# Mutating a minibinder against YtxJ

The starting design was a 70-residue, four-helix minibinder with no well-defined position on its target, the bacillithiol system redox-active protein YtxJ from Crocinitomicaceae. All structures and binding outcomes here were computed, and none was measured.

Target: MGFFSRSAAEVFPWEALTSEAQLQDVLNNDEEVVFIFKHSTRCNISSMAKSRFEREWKTPDFPFRLLYLDLLNYRSVSGKIEELTGVQHESPQLIVVKNGTVKYHKSHNAISAQESIEAVIN

Starting binder: QSEAIREFERIAAELDRRIERGELSEEEGIRELVRIARRFTLEELREILRYADIGLNAQYVLYRFIKENQ

Predicted structure:
Amino acid sequence: MGFFSRSAAEVFPWEALTSEAQLQDVLNNDEEVVFIFKHSTRCNISSMAKSRFEREWKTPDFPFRLLYLDLLNYRSVSGKIEELTGVQHESPQLIVVKNGTVKYHKSHNAISAQESIEAVIN
Amino acid sequence: QSEAIREFERIAAELDRRIERGELSEEEGIRELVRIARRFTLEELREILRYADIGLNAQYVLYRFIKENQ
Repeated sequence: MGFFSRSAAEVFPWEALTSEAQLQDVLNNDEEVVFIFKHSTRCNISSMAKSRFEREWKTPDFPFRLLYLDLLNYRSVSGKIEELTGVQHESPQLIVVKNGTVKYHKSHNAISAQESIEAVIN
Repeated sequence: QSEAIREFERIAAELDRRIERGELSEEEGIRELVRIARRFTLEELREILRYADIGLNAQYVLYRFIKENQ
């Protein structure tokens, strides 16, 4: 239970994505890589994918934002993501954007934190 | 695996023990970890950040340190 050690109670630095205006602001920011995790809170597969992402995540050495979208409560935001990125909606889904370009998208059990970071670097 | 990774992990674990015993506050632990980070090259710190078994508090210290020093 150490302050610097990894623990099960560790708070993960998700920012809630709750509006289309917020989405537009984040995607217009060319200084940060944006990780958007779309999650359905009523789905065990979605919850397991989110937990696995959290366990696998290592903080990269480039600037980033980690955004969490609650698909049950913010369907319009999900539609806007598809409109702006061209990535067909799936659930759960991780989409990573750098400088207006989608660098990675995967869904369900294919979501990998390590692969998403590597896709930005290459 | 690398010596830098193992050394950093040992240091972080020792700081945790001192915090748990009340010898350091969390804030003092952060300041000490920043001081220790200066002893590593940026290349070593990037390796530590990517591969070391450390929690988010330590990761944020390293992330900020690397960003401010490159």

Each step mutated the template, meaning the best binder so far.

## Step 1: L56→V

Predicted binding for the L56→V variant was about level with the template. Shortening this helix 4 side chain left the binder's placement unresolved, and leucine stayed.

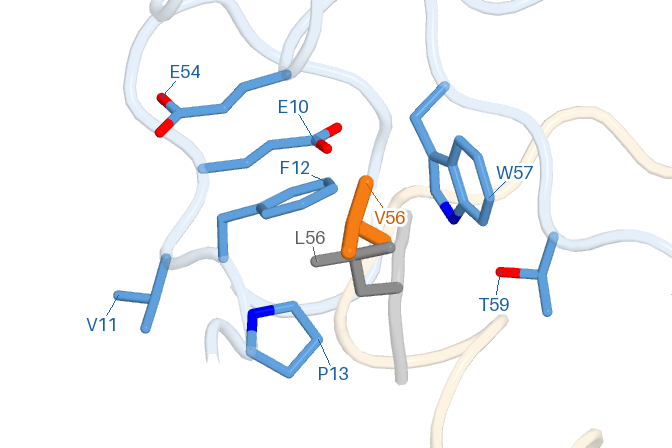
L56→V near target F12, P13 and W57, with the old side chain gray, the new one orange and target residues blue. Dashes in these pictures mark polar contacts in a single prediction; the discussion ignores those that don't recur across predictions.

## Step 2: Y51→Q and G55→W

Together, Y51→Q in helix 3 and G55→W in the following loop were expected to lower affinity. Neither design docked convincingly, so no contact explained the decline. Both mutations were dropped.

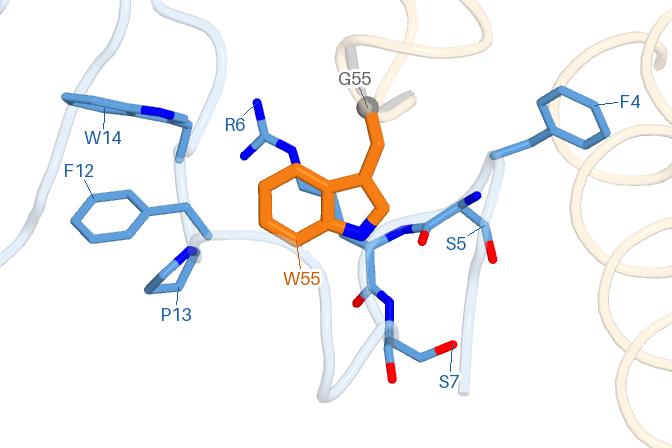
G55→W near target F4, R6 and F12, with the old binder superposed on the new pose.

## Step 3: A58→M

With A58→M in helix 4, the binder was predicted to be an essentially unchanged partner. The longer side chain brought no reliable pose, and alanine remained.

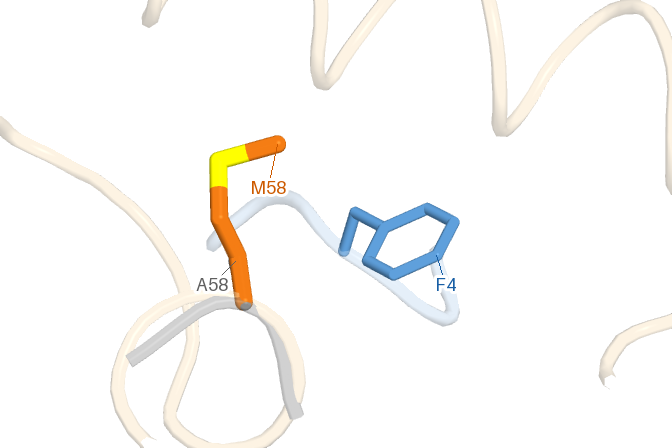
A58→M beside target F4, with the old binder superposed on the new pose.

## Step 4: Y60→F

Y60→F came out ahead of the template in predicted binding. A defined pose emerged, with this helix 4 ring against target P13 and F64. Removing the hydroxyl probably suited that nonpolar surface, since a buried hydroxyl needs a hydrogen-bond partner. The mutation was kept.

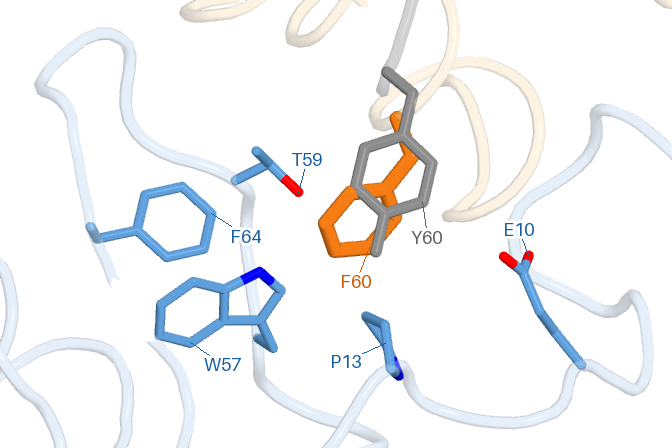
Y60→F among target P13, W57, T59 and F64.

## Step 5: K67→R

Introducing K67→R greatly improved predicted binding. The helix 4 lysine had formed a salt bridge with target E32. Arginine instead hydrogen-bonded to the backbone of target D61 and lay against F62 and P63. Its flat, hydrogen-bonding guanidinium plausibly fitted this loop better, and it joined the template.

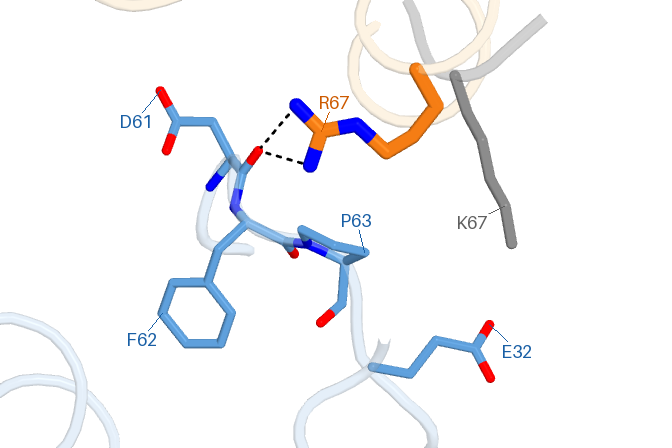
K67→R with target E32, D61, F62 and P63.

## Step 6: F60→L and Y63→H

Computed binding with F60→L and Y63→H was far weaker, and the pose became uncertain. In the template, F60 had touched target P13, T59 and F64, while Y63 covered T59, P63 and F64 and hydrogen-bonded to the F64 backbone. Shrinking both helix 4 residues probably left this patch poorly covered. The pair was discarded.

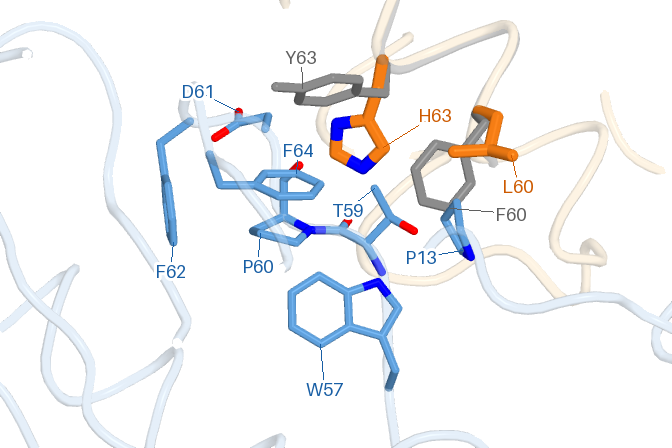
F60→L and Y63→H near target P13, T59 and F64, with the variant superposed on the earlier pose.

## Step 7: E3→P

E3→P was expected to leave affinity about intact. Neither residue engaged the target consistently, and proline is often tolerated at the start of a helix, here helix 1. The template was unchanged.

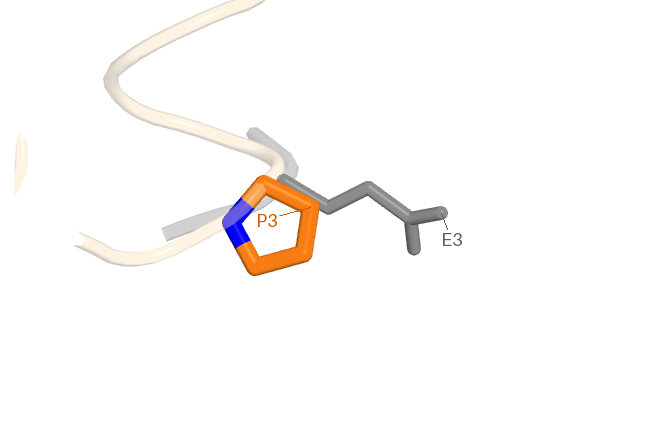
E3→P, with no target residue close enough to draw.

## Step 8: A12→I and A37→L

A12→I with A37→L made a tighter predicted partner. In helix 1, alanine had only grazed target F4, whereas isoleucine packed against the ring. Position 37 in helix 2 stayed off the interface.

Binder I19 also reached F4, D16 hydrogen-bonded to target S5, and E26 paired with target R6, while binder L56 lost target E10 and R67 lost F62. Better burial of F4 was a plausible cause, although neither mutation was tried alone. Both were retained.

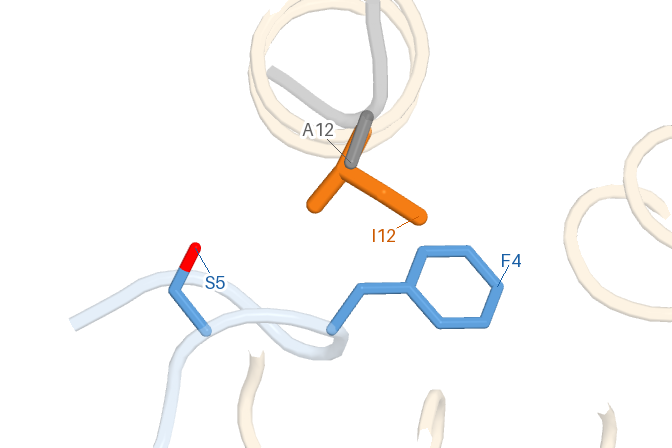
A12→I beside target F4 and S5.

## Step 9: A13→G and L45→V

The A13→G and L45→V variant was predicted to outperform the template. These positions, in helices 1 and 3, made no lasting target contact before or after. Binder F60 gained packing on target T59 and Y63 on P63, while E26 lost its salt bridge to target R6. Any benefit was presumably indirect. Both were carried forward.

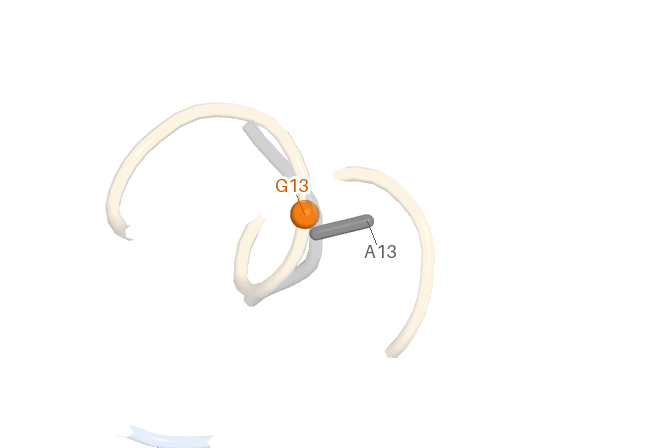
A13→G, with no target residue within drawing range.

## Step 10: E20→Y and R67→Q

Introducing E20→Y and R67→Q had little net effect on predicted binding. Position 20 in helix 1 lost a glancing contact with target G2. Glutamine 67 kept the hydrogen bond to the target D61 backbone and the P63 packing, but gave up the F62 backbone bond and a salt bridge arginine had acquired with D61.

The charge therefore looked dispensable, although new backbone bonds from binder A52 and I54 may have compensated. Neither mutation was adopted.

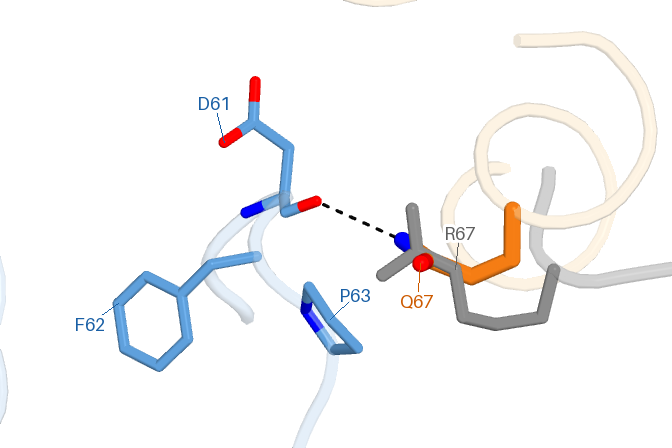
R67→Q beside target D61, F62 and P63.

## Step 11: E9→N, E26→R and E68→A

Predicted binding rose with E9→N, E26→R and E68→A. Positions 9 and 68, in helices 1 and 4, had no persistent target contact. In helix 2, E26 had sat near the like-charged target E10. Arginine formed a salt bridge there and kept the packing on target F3, though it now lay near the positive R6.

Binder D16 also gained packing on F3, and the A52 backbone bonded to target K58. The charge reversal may have helped, but it was not isolated. All three entered the template.

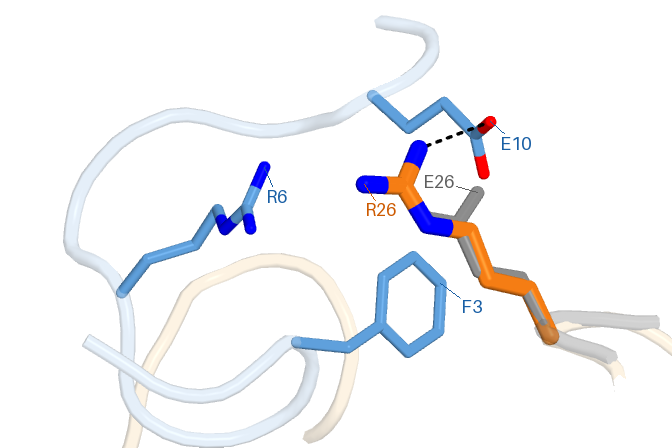
E26→R among target F3, R6 and E10.

## Step 12: I30→V, R46→N and A52→K

I30→V, R46→N and A52→K were together expected to lower affinity sharply. I30 in helix 2 had packed on target F3 and F4, R46 in helix 3 had brushed D61, and the backbone of loop residue A52 had bonded to K58. The variant no longer docked reliably. Thinner hydrophobic packing or a lysine near target K58 could have contributed. All three were rejected.

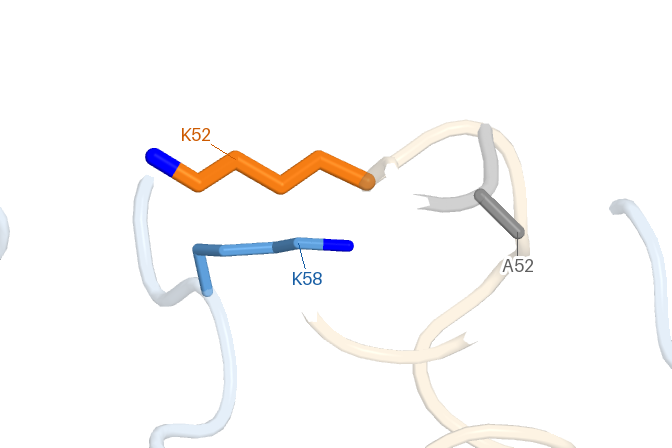
A52→K near target K58, with the variant superposed on the earlier pose.

## Step 13: Q59→E

Q59→E made a much looser predicted partner. This helix 4 glutamine had packed on target T59 and hydrogen-bonded to both its side chain and backbone. With glutamate the pose shifted, leaving position 59 just brushing target R6, which formed a salt bridge with binder D53. A carboxylate cannot donate hydrogen bonds as an amide does, which probably explained the loss. Glutamine stayed.

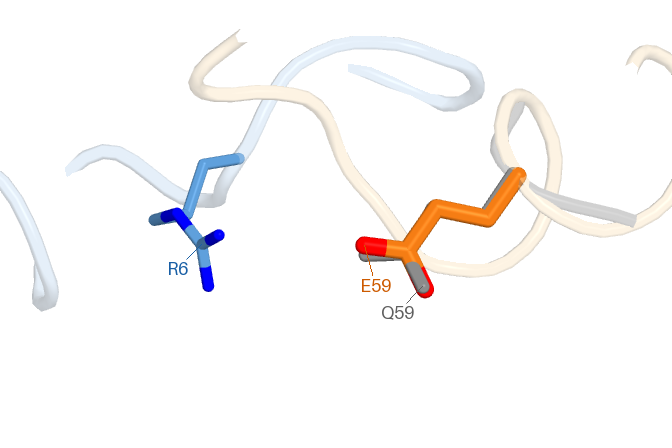
Q59→E near target R6, with the old binder superposed on the new pose.

## Step 14: D16→L

D16→L fell far behind the template in predicted binding. The helix 1 aspartate had hydrogen-bonded to the backbone of target F3, F4 and S5 and to the S5 side chain. Leucine only packed on F3, and binder I19 and I30 lost contact with F3 and F4, respectively. Aspartate had apparently pinned this segment in place, and it was retained.

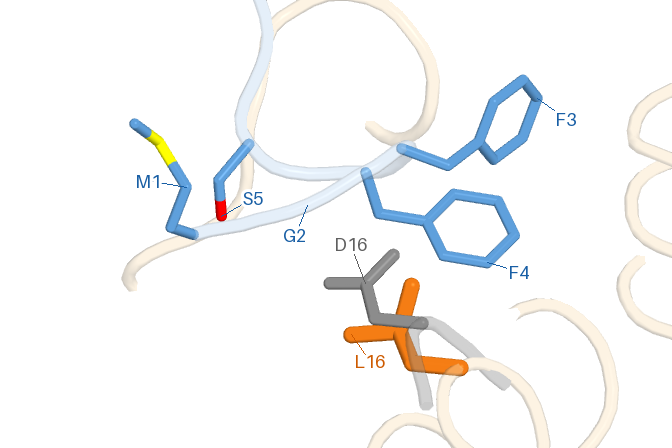
D16→L beside target residues M1 to S5.

## Step 15: I12→E

Introducing I12→E severely impaired predicted binding. Glutamate still packed on target F4, so the contacts alone did not explain the result. Partly burying a charge against that ring was probably costly. Isoleucine remained.

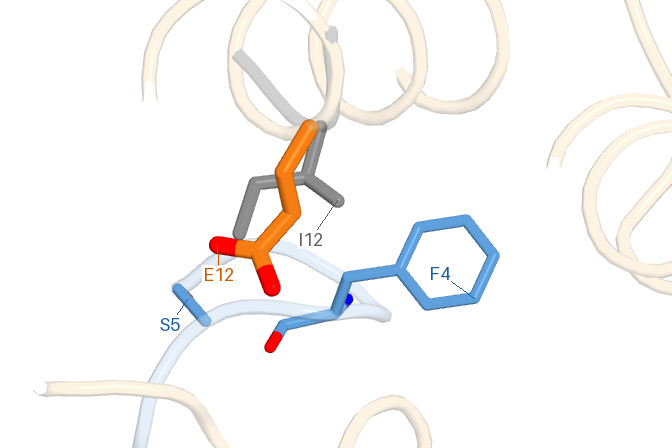
I12→E next to target F4 and S5.

## Step 16: L56→F and F60→Q

Computed binding with L56→F and F60→Q was far below the template's. L56 had packed on target S7, A9, F12 and W57, with a backbone bond to R6. Phenylalanine lay instead against E10, F12 and P13, its backbone bonding to E10.

F60 had covered target A9, F12, P13, W57 and T59, whereas glutamine merely grazed T59 and F64. Together the changes seemed to disrupt the hydrophobic center of the interface, and both were discarded.

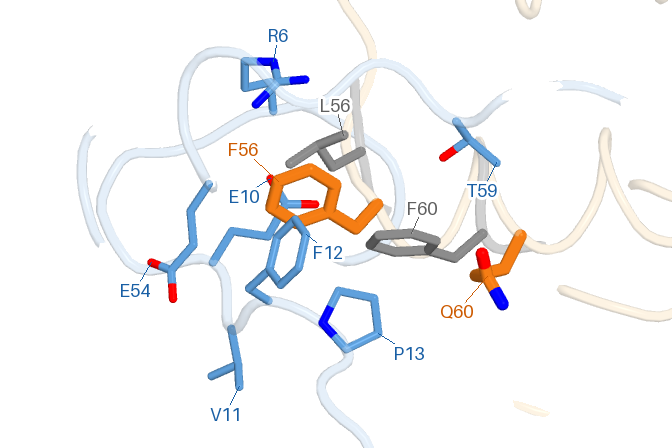
L56→F and F60→Q near target E10, F12, P13 and T59.

## Step 17: N57→I and F60→E

N57→I with F60→E was expected to reduce affinity greatly. In helix 4, N57 had hydrogen-bonded to the backbone of target F3 and E10. Isoleucine could only pack, on F3 and F4. Glutamate 60 held none of phenylalanine's contacts, as might be expected of a charge on a nonpolar patch. Either loss could have mattered, and neither mutation was kept.

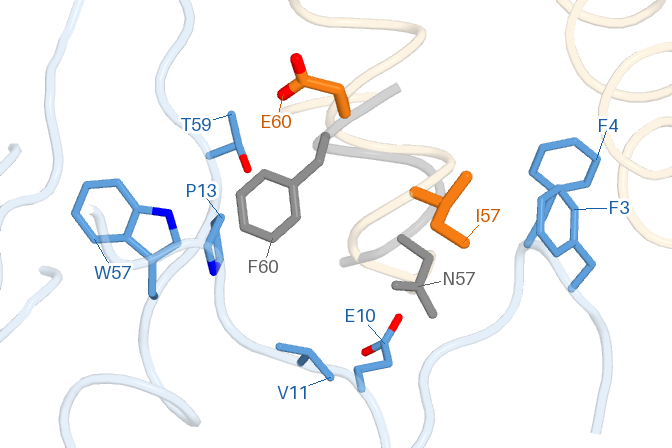
N57→I and F60→E near target F3, F4, P13 and W57.

## Step 18: Q59→W and F60→W

Q59→W with F60→W gave a far looser predicted partner. No dependable pose remained in place of glutamine's bonds to target T59 and phenylalanine's packing around F12 and W57. Two adjacent indoles may have been too bulky. The template stood.

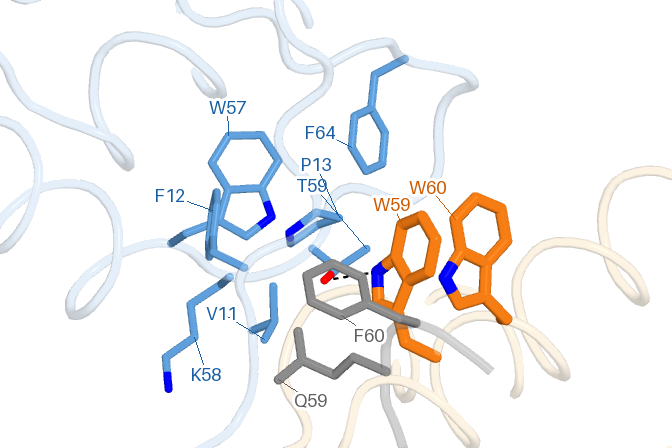
Q59→W and F60→W near target F12, W57 and T59.

## The best design

The best design came from step 11 and carried E9→N, A12→I, A13→G, E26→R, A37→L, L45→V, Y60→F, K67→R and E68→A. Its interface was confidently modelled, and its predicted binding far exceeded that of the start.

Final binder: QSEAIREFNRIIGELDRRIERGELSREEGIRELVRILRRFTLEEVREILRYADIGLNAQFVLYRFIRANQ

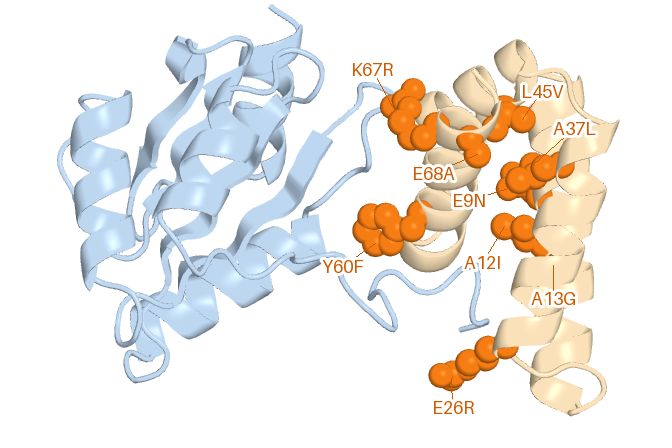
The final complex, with the target pale blue, the binder pale orange and mutated side chains as orange spheres.

## What this target wants

The predictions favored a binder that gripped two mostly loop segments of the target, G2 to P13 and W57 to F64. Target F4 was surrounded by binder I12, L15, I19, I30, L33 and A58, while L56 and F60 covered target F12 and W57. These sites appeared to want nonpolar side chains, with phenylalanine the best residue seen at 60, and Y63 extended the packing to target P63 and F64.

Around this packing, the models favored polar groups that bonded to the target backbone: aspartate at binder position 16, asparagine at 57, glutamine at 59, and arginine or perhaps glutamine at 67. Binder R26 and R50 added salt bridges to target E10 and D61.

The clearest things to avoid were an acid at binder position 12 or 59 and leucine at 16, each a large predicted loss on its own. Replacing F60 with leucine, glutamine, glutamate or tryptophan was also strongly disfavored, though always alongside a second mutation.